The starting design is a 79-residue minibinder that lays its first and third helices against a bacterial methyltransferase domain protein.

Target: MIERYSKRLDQLGHDVRTLGWGSLEQQRHRFMQTLCCKNFANDKSILDIGCGFGDYLAYLIEKNIPFKNYKGIDINPDLIDQCIKIWKGRNFHASFRVENITEGGQKKSIADIGIMLGLLNLNHYGKIDNYNYSFNLIRNAFSLVSETLIVDFLSSKLTPQYPKEEFVFYHDPSAILEFVLSLTSNVVLKHDYAPIPQKEFMLFLYK

Starting design: SLEEQFDDLVEQLEEVLRILDEGMRAAERAGENPENSPAADEVYAEFGMTRGEAISLAYTLYAMAAYTLNQMRAEEARS

Helix 1 runs along target Y5, R8, L9 and L12, while helix 3 covers a largely nonpolar patch around target F53, I86 and W87 and reaches target I2. All structures and outcomes here come from computation, not measurement. Each trial mutates the current lead, the best binder so far.

Trial 1 makes T60I/A63Y in helix 3, where T60 rests on target I86 and W87 and A63 grazes target A58. With both in place, the binder is predicted to match the starting design, which remains the lead. I60 meets target D55 and I86, and Y63 reaches target E62. The mutations may be individually neutral or may cancel.

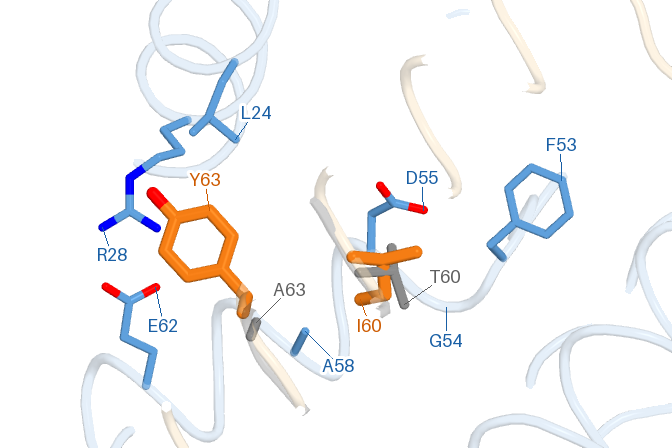
T60I/A63Y near target F53, D55, A58 and E62, with old side chains gray, new ones orange and target residues blue. These views use one predicted model apiece and draw its polar contacts as dashes; some don't hold up in repeat predictions, and the text doesn't count them.

Trial 2, D7V/Y59D, replaces an aspartate paired with target R8 and a tyrosine that touches target L24 and hydrogen-bonds to target E62. The variant is expected to bind about as well as the current lead and is set aside. V7 contacts target Y5, and D59 forms a salt bridge with target R28, perhaps offsetting the lost interactions.

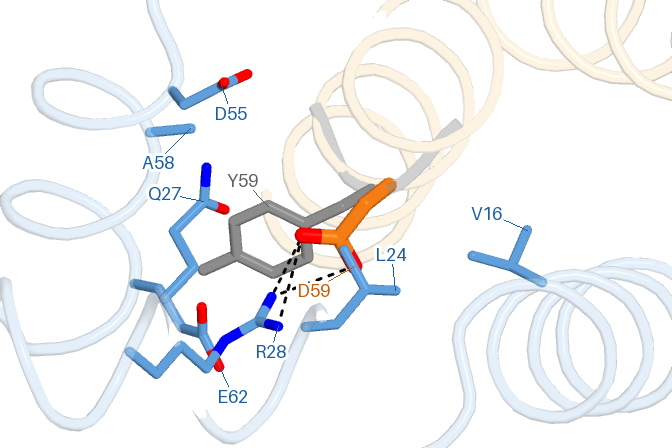
Y59D beside target L24, R28 and E62.

Trial 3, L13I, alters a helix 1 leucine lying against target L12. Predicted affinity moves downward. The model finds no reliable placement, so contacts cannot explain the result, although isoleucine's branching near the backbone may fit poorly here.

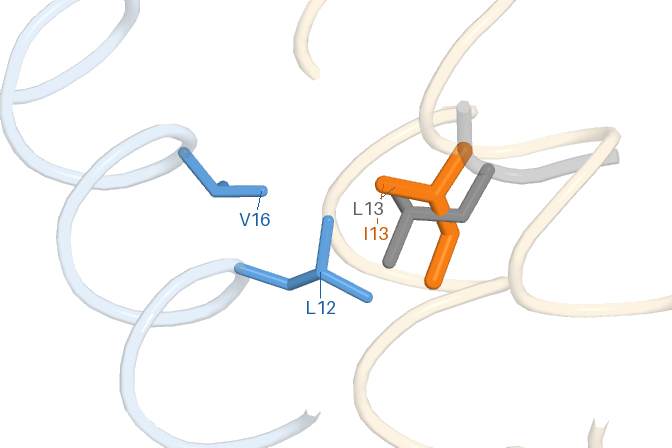
L13I with target L12 and V16.

Trial 4, Q5E, changes a helix 1 glutamine hydrogen-bonded to target R90. The variant is a stronger predicted binder and becomes the current lead. E5 has no persistent partner in this model, but binder L17, S56 and Y59 gain contacts with target L19, F53 and R28, respectively. Attraction to the positive R90 is plausible, though these contacts do not establish it.

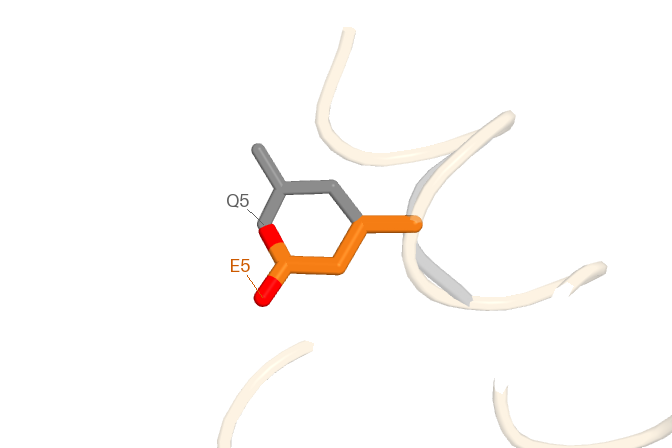
Q5E with the earlier binder superposed on the new pose and no target residue near enough to draw.

Trial 5 makes E14M/Y59F. Binder E14 pairs with target R8, and binder Y59 hydrogen-bonds to target E62. Predicted recognition of the target is far poorer, and no dependable pose emerges. Losing both polar groups may be costly, although Y59D was tolerated in another pairing.

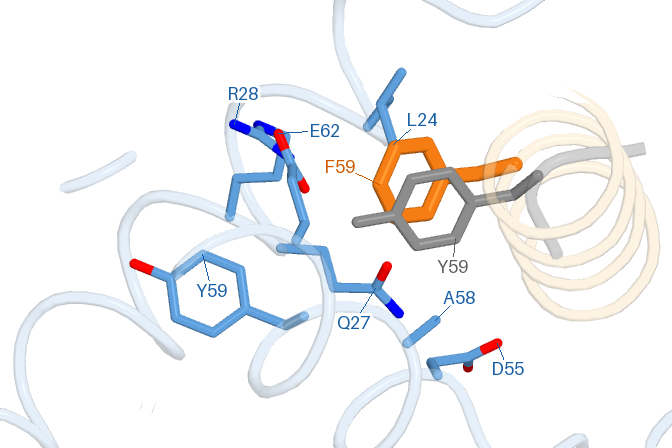
Y59F among target L24, R28 and E62.

Trial 6 makes R51V/A65D in helix 3, where R51 has no lasting contact and A65 brushes target L9. Computed affinity falls. D65 forms a salt bridge with target R8, but binder F6 moves from target Y5 and L9 to I86 and R90. The new charge pair may come at the price of displacing the binder.

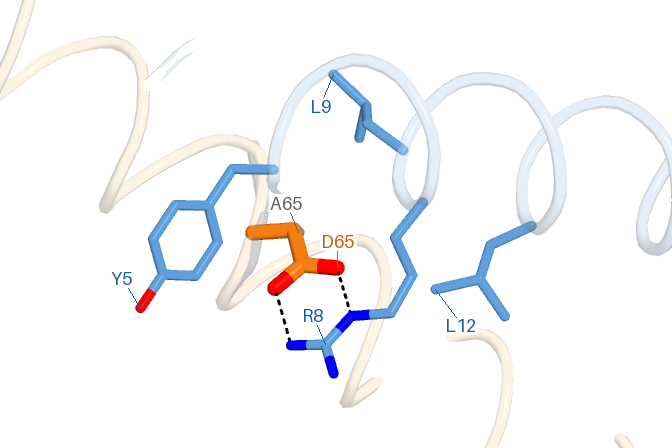
A65D near target Y5, R8 and L9.

Trial 7 makes L20F/Y62D. L20 touches target L19, and Y62 lies over target L9, G13 and E62. With these mutations, the modelled binder appears to underperform the current lead by a wide margin. F20 keeps its partner, while D62 scarcely reaches the target. Exchanging a broad ring for a short, charged group on a mostly nonpolar surface is the likelier cause.

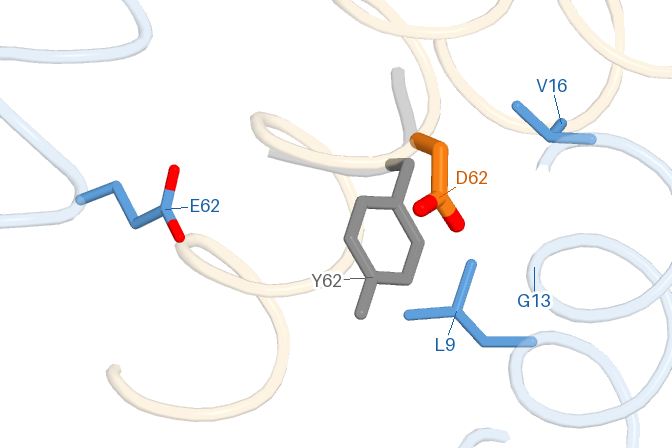
Y62D with target L9, G13, V16 and E62.

Trial 8, E14V/R51K, changes the glutamate paired with target R8 and the unengaged arginine of helix 3. The variant is predicted to bind as well as the current lead, which is retained. V14 only skims target R8 and L12, and K51 finds no regular partner, suggesting that this salt bridge is dispensable.

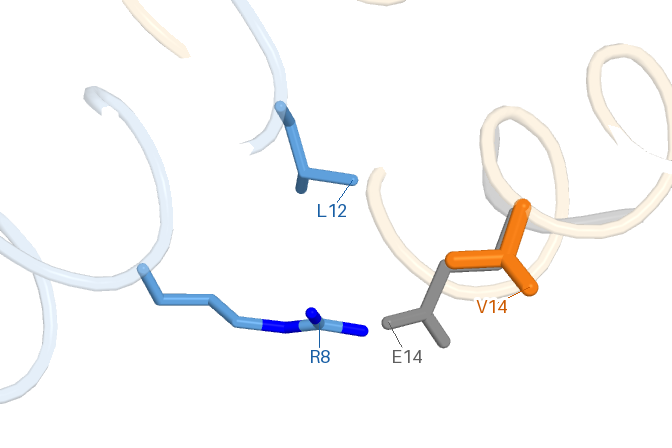
E14V beside target R8 and L12.

Trial 9 makes G52A/E53Y in helix 3. G52 lightly touches target F53, while E53 rests on that ring and hydrogen-bonds to target Q82. Predicted affinity moves sharply downward. Without a trustworthy pose the cause is uncertain, though two enlarged neighbours could crowd the site.

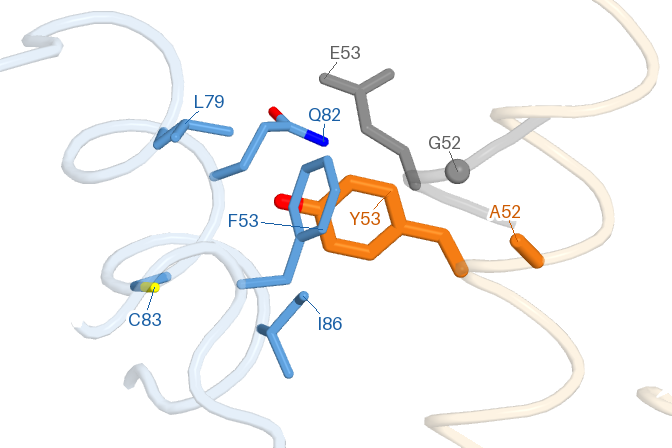
G52A/E53Y superposed on the earlier pose, near target F53, Q82 and I86.

Trial 10, M64L, changes a methionine nestled against target W87, R90 and F92. The variant is a weaker predicted binder. L64 keeps these partners and adds target I86, which binder T60 loses. Branched leucine may disturb neighbouring packing that flexible methionine accommodates.

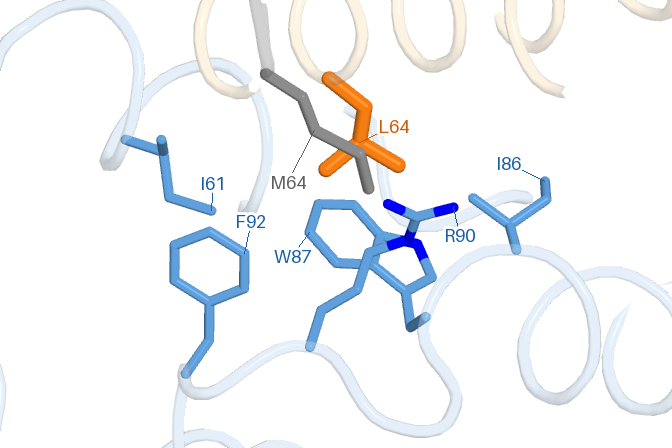
M64L among target I86, W87, R90 and F92.

Trial 11, E14K/I55R, reverses the charge facing target R8 and replaces a helix 3 isoleucine that lacks a stable contact. Predicted recognition is intact, and the lead is unchanged. K14 sits near the like-charged R8 but touches target L12, while R55 hydrogen-bonds to target S23. These additions may balance the repulsion.

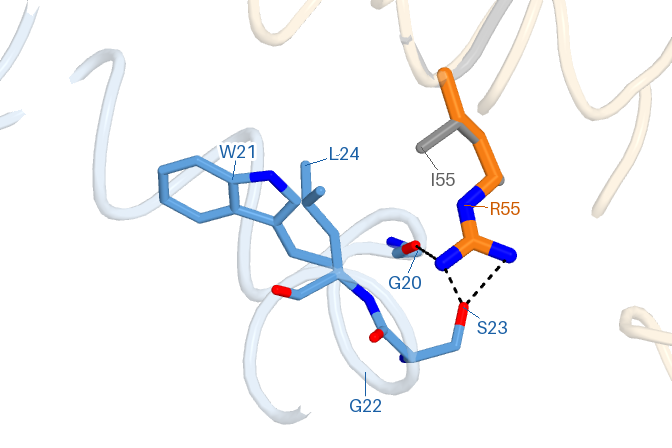
I55R near target W21, S23 and L24.

Trial 12 makes L13F/T60I. L13 contacts target L12, and T60 contacts target I86 and W87. Predicted affinity rises, and both mutations join Q5E in the current lead. F13 spans target L12, D15 and V16, while I60 adds target F53 and A58. Fuller nonpolar packing probably helps, but neither mutation is isolated, and T60I brought no net gain alongside A63Y.

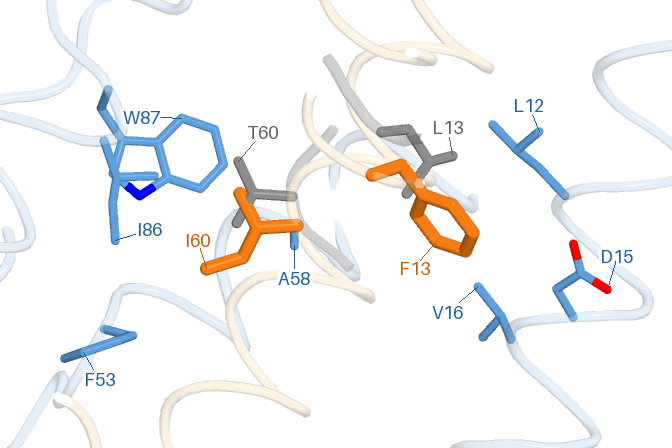
L13F/T60I with target L12, V16, F53, I86 and W87.

Trial 13, I60Q, puts an amide where isoleucine meets target F53, A58, I86 and W87. The binder is predicted to fall far short of the current lead. Q60 hydrogen-bonds to target D55 and the backbone of target F53, yet these bonds probably fail to repay the cost of stripping water from a polar group in a hydrophobic pocket.

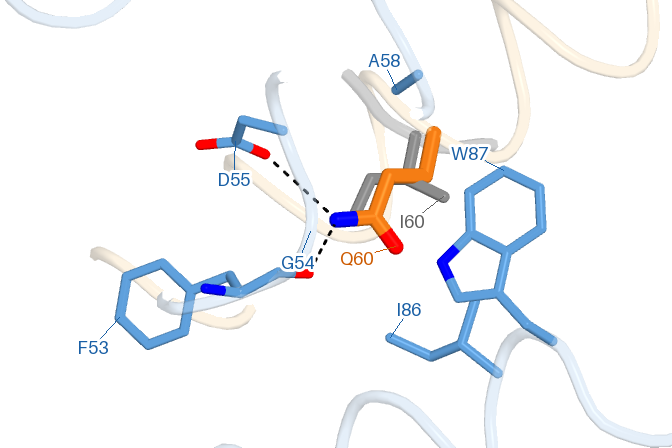
I60Q among target F53, D55, I86 and W87.

Trial 14 makes A63V/M72W in helix 3. A63 now touches target A58, I61 and E62, and M72 lies on target I2 and Y5. The variant is expected to bind more tightly and becomes the current lead. Both larger side chains keep the same partners and may cover them more fully. Binder L17 and L20 also gain contact with target W21, so the benefit could extend beyond the mutated sites.

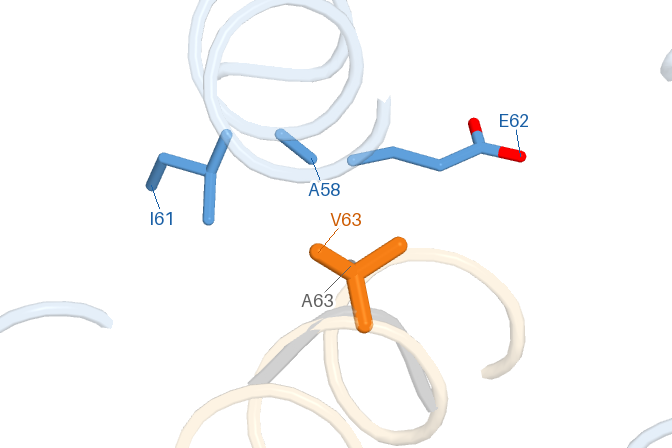
A63V against target A58, I61 and E62.

Trial 15, V10A, shortens a helix 1 residue touching target R8 and L12. Computed affinity hardly moves, and the lead keeps valine. A10 retains only target R8, perhaps sufficient because binder F13 also covers target L12.

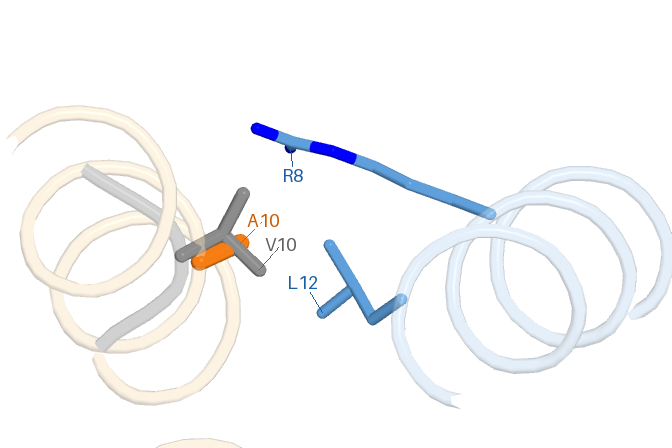
V10A beside target R8 and L12.

Trial 16 makes I60V/V63A. I60 contacts target F53, D55, A58 and W87, and V63 contacts target A58, I61 and E62. The variant is a far weaker predicted binder. V60 retains only target W87, and A63 only target A58. Shortening both side chains probably leaves the patch underfilled, though their contributions cannot be separated.

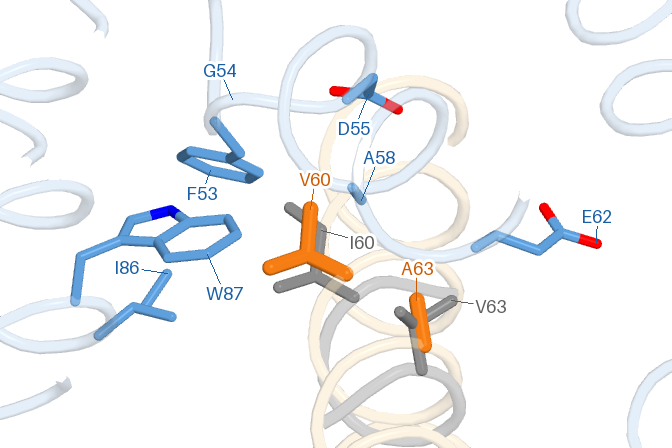
I60V/V63A near target F53, A58, E62 and W87.

The best design overall is that of trial 14, carrying Q5E/L13F/T60I/A63V/M72W. It is predicted to bind far better than the starting design, through a confidently modelled interface in which E5 now forms a salt bridge with target R90.

Final design: SLEEEFDDLVEQFEEVLRILDEGMRAAERAGENPENSPAADEVYAEFGMTRGEAISLAYILYVMAAYTLNQWRAEEARS

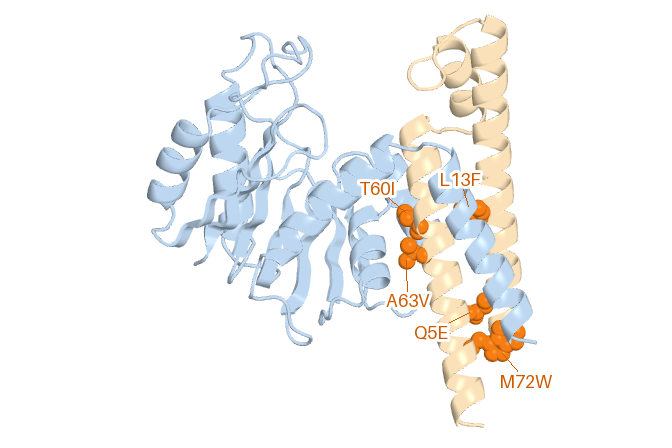
The final complex, with the target pale blue, the binder pale orange and side chains changed from the start as orange spheres.

Against this target, the predictions favor closely fitted nonpolar side chains along both helices. On helix 3, these are isoleucine at 60 and valine at 63 around target F53, A58 and W87, methionine at 64, tyrosine at 62 over target L9, and a large residue at 72 against target I2 and Y5. On helix 1, they favor phenylalanine at 13 over target L12 and V16, together with glutamate at 5 near target R90. Binder positions 10 and 14 are more forgiving.

The predictions disfavor glutamine at 60, shrinking 60 and 63 together, and even the conservative L13I and M64L. Paired mutations also caution against aspartate at 62 or 65, added bulk at 52 and 53, and removing the polar groups at 14 and 59 together. In these models, a new hydrogen bond or salt bridge is no dependable substitute for well-fitted hydrophobic packing.